The target was a VOC domain-containing protein from Chloroflexota, possibly just one domain of the full protein, and the binder was a nanobody. Its site on the target combined two helical patches with an adjoining loop rich in hydrophobic side chains.

Target sequence: MTDTAGLPRSAGAPEQLRRTVPLLQVNSISETLAYYVDALGFSVDFCWPSEGPAKWAMVSRAQVSFMFTIDLGTSSSRFIAEKGNGVVLYVMIDDVKALYSELVGRGAIIVQDVHEFGGREQFSVADVNGYVIAFSQEFR

Starting nanobody: QVQLQESGGGLVQPGGSLRLSCAASGSIGIIFAMGWYRQPPGKQREWVATITSGGSTNYADSVKGRFAISRDNAKNTVYLQMNDLKPEDTAVYYCNALLNGKTSWGQGTQVTVSS

Folding the sequences together gives this model.
């Protein structure tokens, strides 16, 4: 395919980046899955291993996915392996008040009420592990 | 399975105080979080306050500075101290508890703030 001047497209290979999916270290896969399903309305997509207690799992709701692992890694922290620090997961949503009401009804752990941040409504929940998820209004 | 029993609701004058209690019983493990929610007349249930097993507390903006949540880990009981009560605080107050990733709800206790 060429432009109107008959020149080849200037682009190289097609864009290959698709999405990011956080991998969260947790204390219990079963406890984490129960919370994400019951309190946050996610579905379980995969668990591994297929028999016995799961060591890894994946959940999703619409286009949002999380993965969980019980593999705690090393006790030593380094620049790349810094533990327990510094991430809030932002999930962009359409109707903040509607989701807030749903998650309150489900018993989710609210840690910030509905408020304005950066010109957008949002609220925050914690999961059973202490990870914070902010649900923020996306501009339509 | 956790059973939750609320107590302490009642009728109170504006500016008054009440203390709600919620005791958890049954198959007790470590309860990660306990909290209070309320449903005002004709409205959807709304969040009031949460306390985690580590003692971290969070409050809805409408109750900050007036309500205080606390817990007694030995009794698996959460309390809600409600001060400077206003007519808009009138609601059925529900306790919940998060144990093993599952939430359980109490049956509710009525709080009515009226002159």
């Amino acid at each position: 395919m060429t432009d109107t001047a008959g020149l080849p497209r200037s682009a190289g290979a097609p864009e290959q980046l698709r999405r990011t999916v956080p991998l969260l270290q947790v204390n219990s896969i079963s406890e984490t899955l129960a919370y994400y399903v019951d309190a946050l309305g996610f579905s379980v997509d995969f668990c591994w291993p297929s028999e016995g207690p799961a060591k890894w799992a994946m959940v999703s709701r619409a286009q949002v996915s999380f993965m969980f692992t019980i593999d705690l890694g090393t006790s030593s922290s380094r620049f790349i392996a810094e533990k327990g620090n510094g991430v809030v997961l932002y999930v962009m949503i359409d109707d903040v008040k509607a989701l807030y009401s749903e998650l309150v009804g489900r018993g989710a752990i609210i840690v910030q009420d509905v408020h304005e941040f950066g010109g957008r409504e949002q609220f925050s929940v914690a999961d059973v592990n202490g990870y914070v998820i902010a649900f923020s209004q996306e501009f339509r | 399975q956790v059973q939750l029993q609320e107590s302490g609701g009642g009728l109170v004058q504006p500016g008054g105080s009440l203390r709600l209690s919620c005791a958890a019983s049954g198959s007790i493990g470590i309860i990660f979080a306990m909290g209070w929610y309320r449903q005002p007349p004709g409205k959807q249930r709304e969040w009031v306050a949460t306390i985690t097993s580590g003692g971290s507390t969070n409050y809805a903006d409408s109750v900050k500075g007036r309500f205080a949540i606390s817990r007694d880990n030995a009794k698996n009981t959460v309390y809600l101290q409600m001060n400077d009560l206003k007519p808009e605080d009138t609601a059925v107050y529900y306790c919940n508890a998060l144990l093993n990733g599952k939430t359980s709800w109490g049956q509710g206790t009525q709080v009515t703030v009226s002159s």

All structures and binding effects here were inferred by computation, not observed. Numbering runs sequentially along each chain rather than following an antibody scheme. Replacements are always in the binder, and each variant was built on and compared with the incumbent, the best design up to that point.

## Variant 1: N96D

N96D was strongly disfavored by the calculation. The CDR3 asparagine had only grazed target G107, yet aspartate left no reliable binding pose. The two are nearly the same shape, so the added charge or the loss of a hydrogen-bond donor was the likely problem.

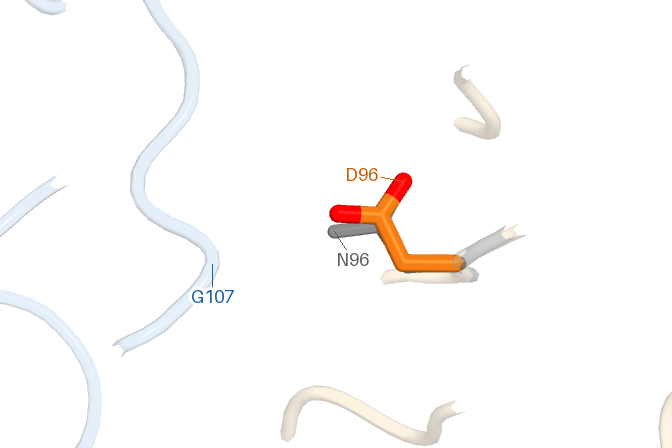
N96D overlaid on the earlier pose near target G107, with the old side chain gray, the new one orange and target residues blue. Dashes in these pictures mark polar contacts in a single prediction; the discussion ignores those that don't recur across predictions.

## Variant 2: I28S+N100R

The calculation favored I28S+N100R, which became the incumbent. Position 28 in CDR1 made no lasting target contact either way. In CDR3, N100 had brushed target E31 and A34, whereas arginine packed against E31, while binder T103 lost its packing on target G107. A positive side chain suits an acidic neighbor, but no salt bridge appeared, and neither replacement was tested alone.

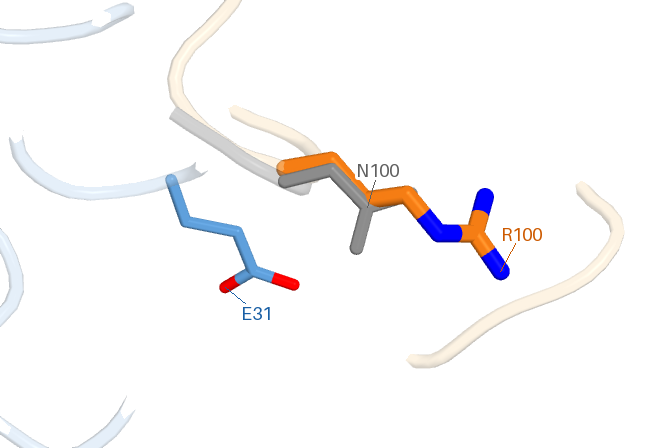
N100R beside target E31.

## Variant 3: T103I

T103I was favored and carried forward. Threonine at this CDR3 position had only skimmed target R106 and G107; isoleucine packed on A39 and G107. Binder A33 and W47 also gained packing on target I109 and V104, respectively. Exchanging a hydroxyl for more hydrocarbon plausibly covered this small patch better.

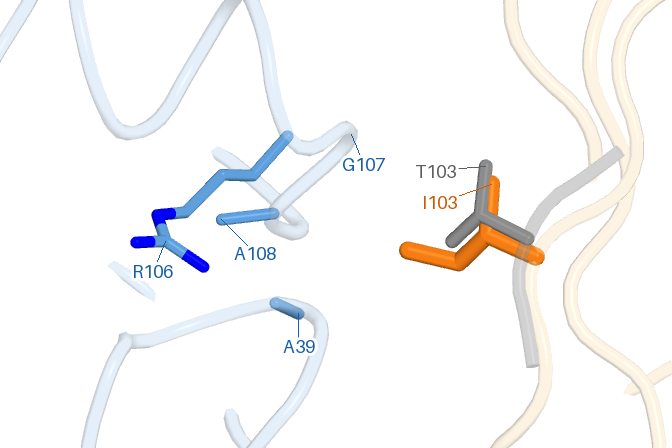
T103I with target A39, R106, G107 and A108.

## Variant 4: F32W+L98H

F32W+L98H made little difference to the calculation and was not kept. In CDR1, tryptophan retained phenylalanine's packing on target I109 and V128 and reached N129 and G130. In CDR3, histidine kept leucine's contacts with target Y35 and I109, lost V128 and hydrogen-bonded to the G107 backbone. Binder T50 gained a hydrogen bond to the backbone of target I110. The extra contacts brought no net predicted benefit.

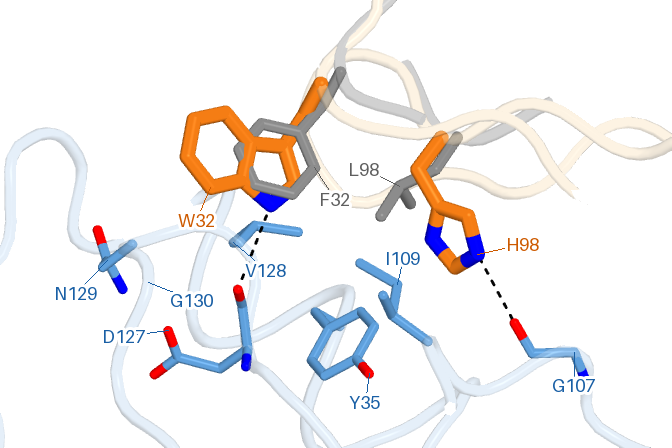
F32W and L98H among target Y35, G107, I109 and V128 to G130.

## Variant 5: R100W+G101K

R100W+G101K was heavily disfavored. Binder R100 had packed on target E31, and G101 had formed a backbone-to-backbone hydrogen bond with target Y35; afterward, no pose could be trusted. Glycine allows a close approach that lysine may have blocked, though the bulky tryptophan could also have contributed.

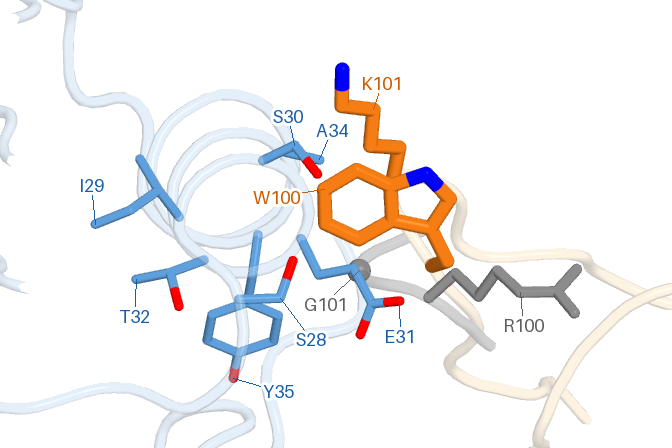
R100W and G101K overlaid on the earlier pose near target E31, A34 and Y35.

## Variant 6: G101E+I103V

The calculation came out strongly against G101E+I103V. It replaced the glycine bonded to target Y35 and shortened the side chain resting on target A39 and G107, leaving no dependable pose. Valine was the milder change, so suspicion fell on glutamate, which added bulk and negative charge near an acidic helix.

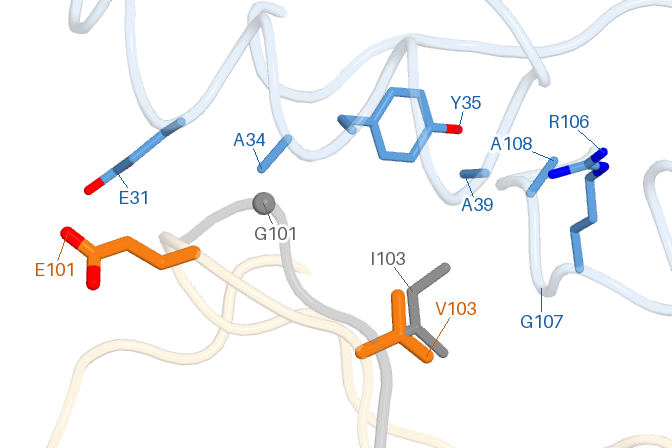
G101E and I103V overlaid on the earlier pose near target Y35, A39 and G107.

## Variant 7: N96G+L98I

N96G+L98I was disfavored by a wide margin. Glycine gave up the light touch on target G107, and isoleucine held target I109 and V128 but lost Y35. Binder I103 picked up that tyrosine, while binder K102 lost its salt bridge to target D38. CDR3 seemed to have resettled, through added flexibility, altered branching or both.

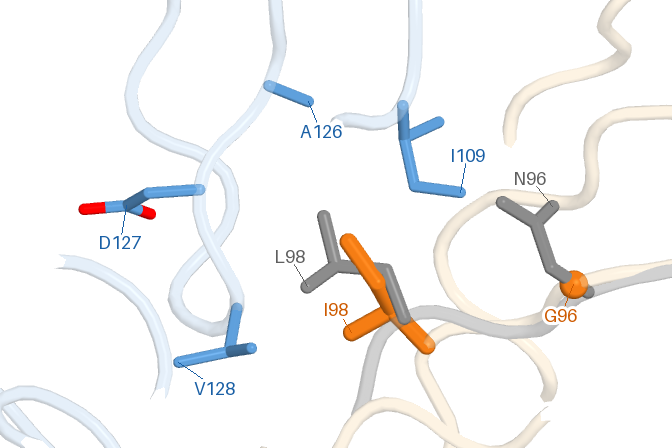
N96G and L98I near target I109 and V128, with the old binder overlaid on the new pose.

## Variant 8: R100N+K102F

R100N+K102F was also sharply disfavored. Binder R100 had contacted target E31, while K102 had packed on target A34 and formed a salt bridge with D38. The variant had no credible pose. Asparagine at 100 had been compatible with a pose in the starting design, which pointed toward phenylalanine, or toward losing both positive charges facing this helix.

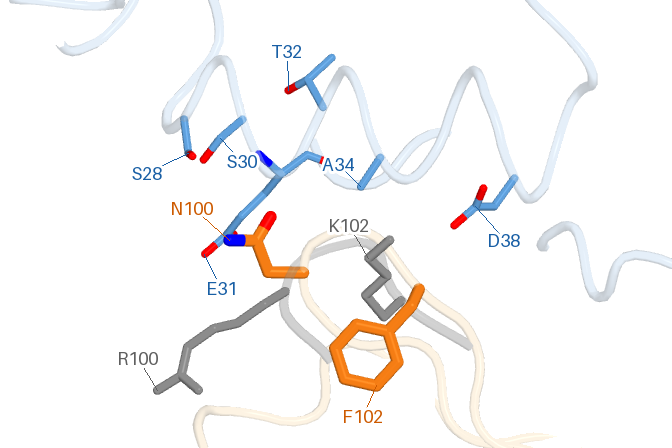
R100N and K102F overlaid on the earlier pose near target E31, A34 and D38.

## Variant 9: F32I+T50I

The calculation strongly disfavored F32I+T50I. Phenylalanine had packed on target I109 and V128, but isoleucine merely brushed V128. In CDR2, I50 packed on target I109, where threonine had grazed I109 and I110, and binder N58 gained a hydrogen bond to the target V111 backbone. These mixed changes did not clearly explain so large a setback.

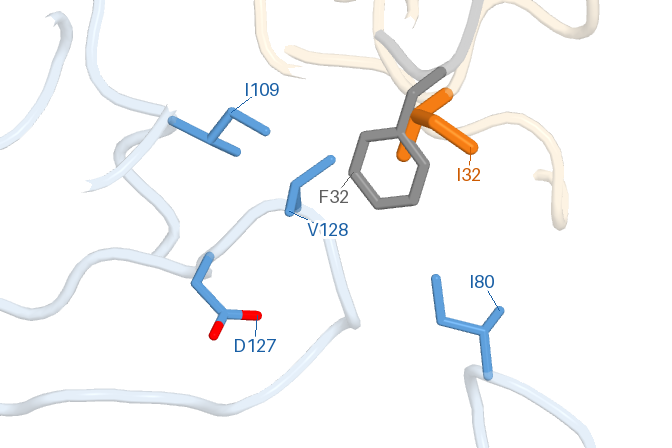
F32I with target I80, I109, D127 and V128.

## Variant 10: R100K+G101L

R100K+G101L fared far worse in the calculation than the incumbent. With no reliable pose, the contacts with target E31 and Y35 could no longer be assigned. Lysine preserved the charge at 100, making leucine in place of glycine the likelier cause.

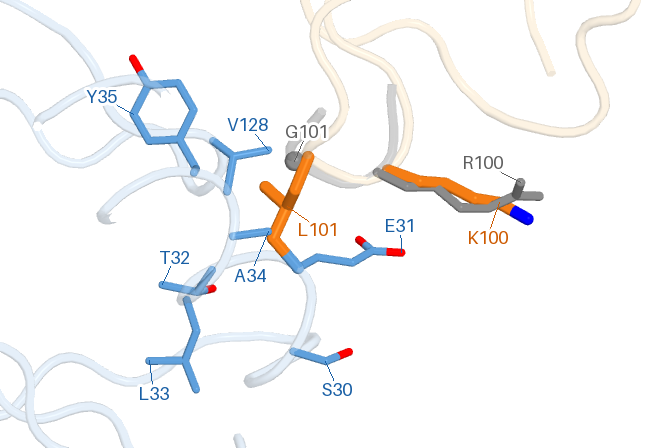
R100K and G101L near target E31, A34 and Y35.

## Variant 11: I103M

I103M was disfavored. Methionine still packed on target G107 but no longer on A39. Both side chains are hydrophobic, so isoleucine's compact, branched shape probably fitted better than a longer, flexible chain.

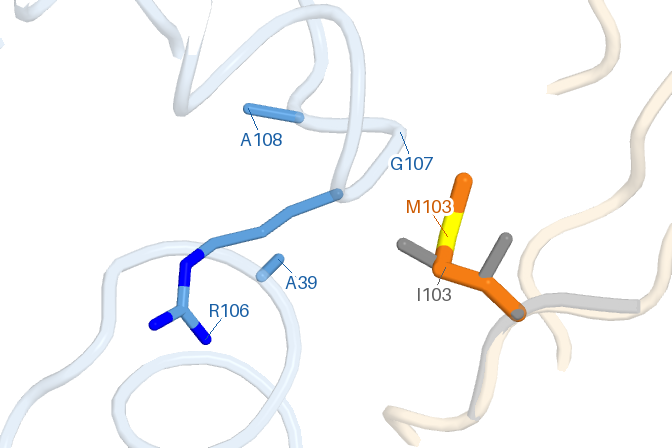
I103M with target A39, R106, G107 and A108.

## Variant 12: N58S+I103S

The calculation weighed heavily against N58S+I103S. In CDR2, serine packed on target V111 as asparagine had. At 103, serine traded packing on target A39 and G107 for a hydrogen bond to the G107 backbone. That was consistent with a preference for nonpolar bulk there, although N58S may have shared the blame.

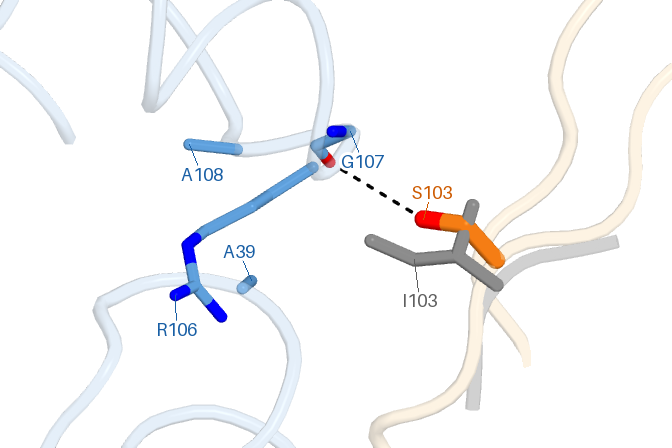
I103S with target A39, R106, G107 and A108.

## Variant 13: N58I+N96T

N58I+N96T was strongly disfavored. Position 58 stayed against target V111, while threonine at 96 lost the slight contact with target G107. Framework Y37 gained packing on that glycine and R45 bonded to the target G105 backbone, but binder A33 came off target I109. The shift fitted a need for asparagine at 96 without isolating it.

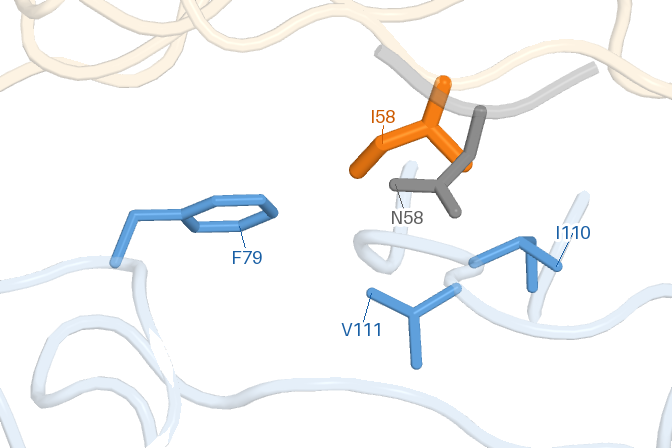
N58I with target F79, I110 and V111.

## Variant 14: F32K+M34Y

F32K+M34Y was favored by the calculation and became the incumbent. Lysine only grazed target V128, giving up phenylalanine's packing there and on I109. Position 34 in CDR1 had no stable target contact before or after, and binder I103 lost target A39. The contacts did not explain the gain, but they suggested that aromatic packing at 32 was dispensable.

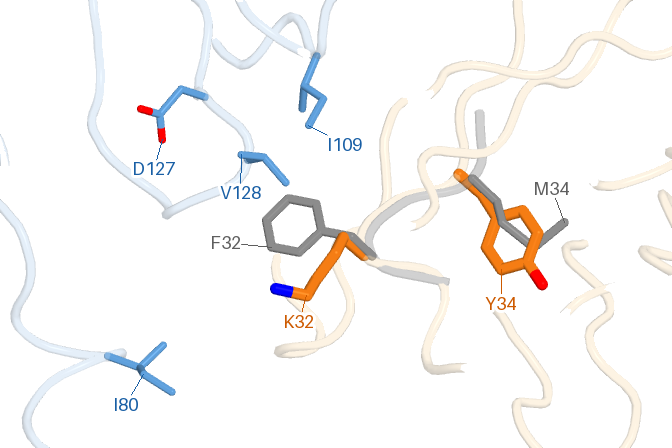
F32K and M34Y, with target I80, I109, D127 and V128.

## Variant 15: L98I+G101N

L98I+G101N was disfavored to a large degree. Isoleucine kept target Y35 and I109 but lost V128. Asparagine packed on target A34 instead of making glycine's backbone bond to Y35. Either change could have loosened the fit of CDR3 against the helix.

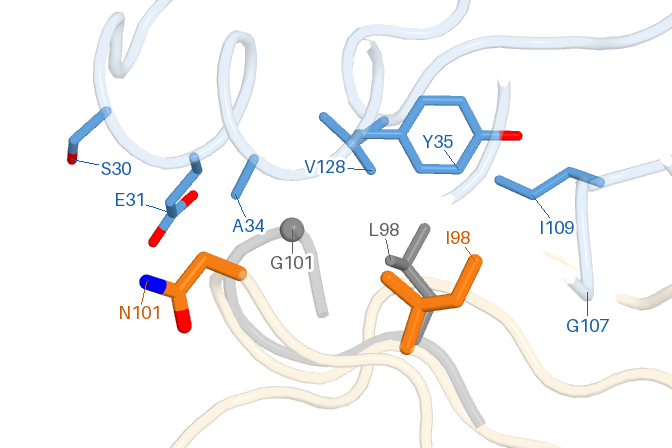
L98I and G101N among target A34, Y35, I109 and V128.

## Variant 16: G101I

On its own, G101I was strongly disfavored. The pose that had included the backbone bond to target Y35 gave way to no convincing alternative. This isolated position 101, which probably lacked room for a side chain or needed a backbone conformation best suited to glycine.

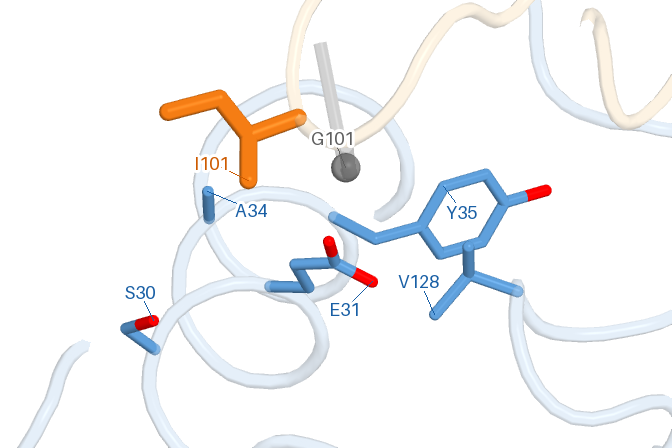
G101I near target E31, A34, Y35 and V128.

## Variant 17: Y34M+R100N

The calculation was essentially indifferent to Y34M+R100N, so the incumbent stayed. Position 34 remained without a steady contact, and asparagine only brushed target E31 and A34 where arginine had packed on E31. Unless the two reversions offset each other, neither Y34 nor R100 was essential in this background.

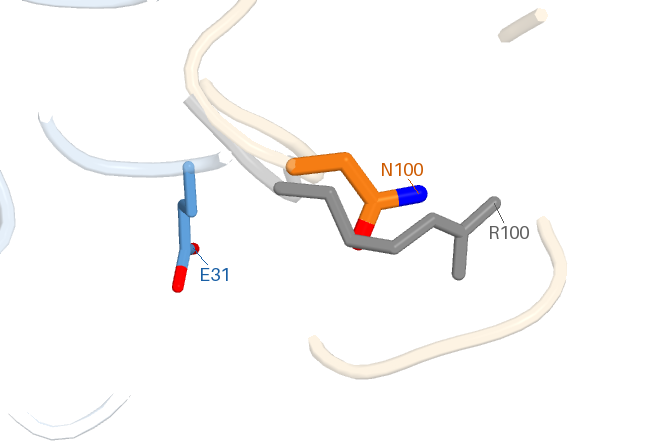
R100N beside target E31.

## Variant 18: A33R+G101N

A33R+G101N was heavily disfavored by the calculation. The small CDR1 alanine had packed on target I109, and G101 had bonded to target Y35; the variant yielded no trustworthy pose. Arginine may have crowded a hydrophobic contact, but the loss of glycine could have been enough.

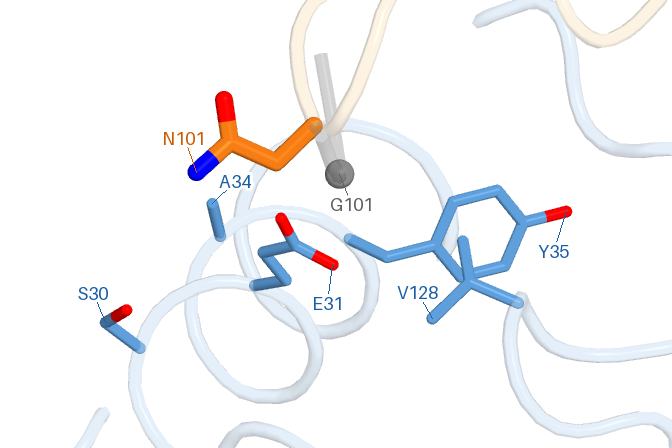
G101N near target E31, A34, Y35 and V128.

## What the predictions favor

The best design overall was variant 14, carrying I28S+F32K+M34Y+N100R+T103I. The calculation favored it greatly over the start, and its modelled interface was confident.

Final nanobody: QVQLQESGGGLVQPGGSLRLSCAASGSSGIIKAYGWYRQPPGKQREWVATITSGGSTNYADSVKGRFAISRDNAKNTVYLQMNDLKPEDTAVYYCNALLRGKISWGQGTQVTVSS

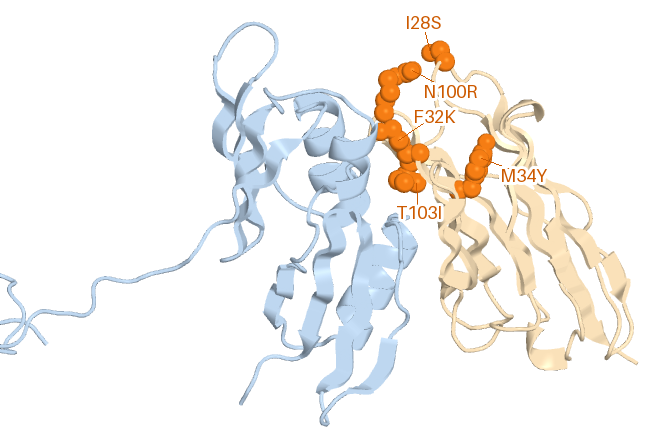
The final complex, with the target pale blue, the binder pale orange and side chains differing from the start as orange spheres.

The predictions favored a closely fitted CDR3. Glycine at 101 allowed the backbone bond to target Y35, and asparagine at 96 hydrogen-bonded to the target G107 backbone in the final model. Every variant replacing either was strongly disfavored. Isoleucine at 103, against target G107, beat both threonine and methionine. Leucine at 98 spanned target Y35, I109 and V128, and histidine was tolerated there alongside F32W. Lysine at 102 looked worth keeping against target A34, although its salt bridge to D38 was absent from the final model. Positions 32, 34 and 100 allowed more latitude.

Around that loop, binder A33 packed on target I109, T50 bonded to the I110 backbone, and N58 packed on V111. Framework Y37, W47 and W105 laid aromatic side chains on target V104, I110 and G107, while binder Q44 and D61 hydrogen-bonded to target S101 and D113. Those framework positions were never varied, so their preferences remained untested.

For predicted binding, the clearest things to avoid were a side chain at 101, aspartate at 96 and methionine at 103. Isoleucine at 98, serine at 103 and phenylalanine at 102 were also suspect, though each was tried only with a second replacement.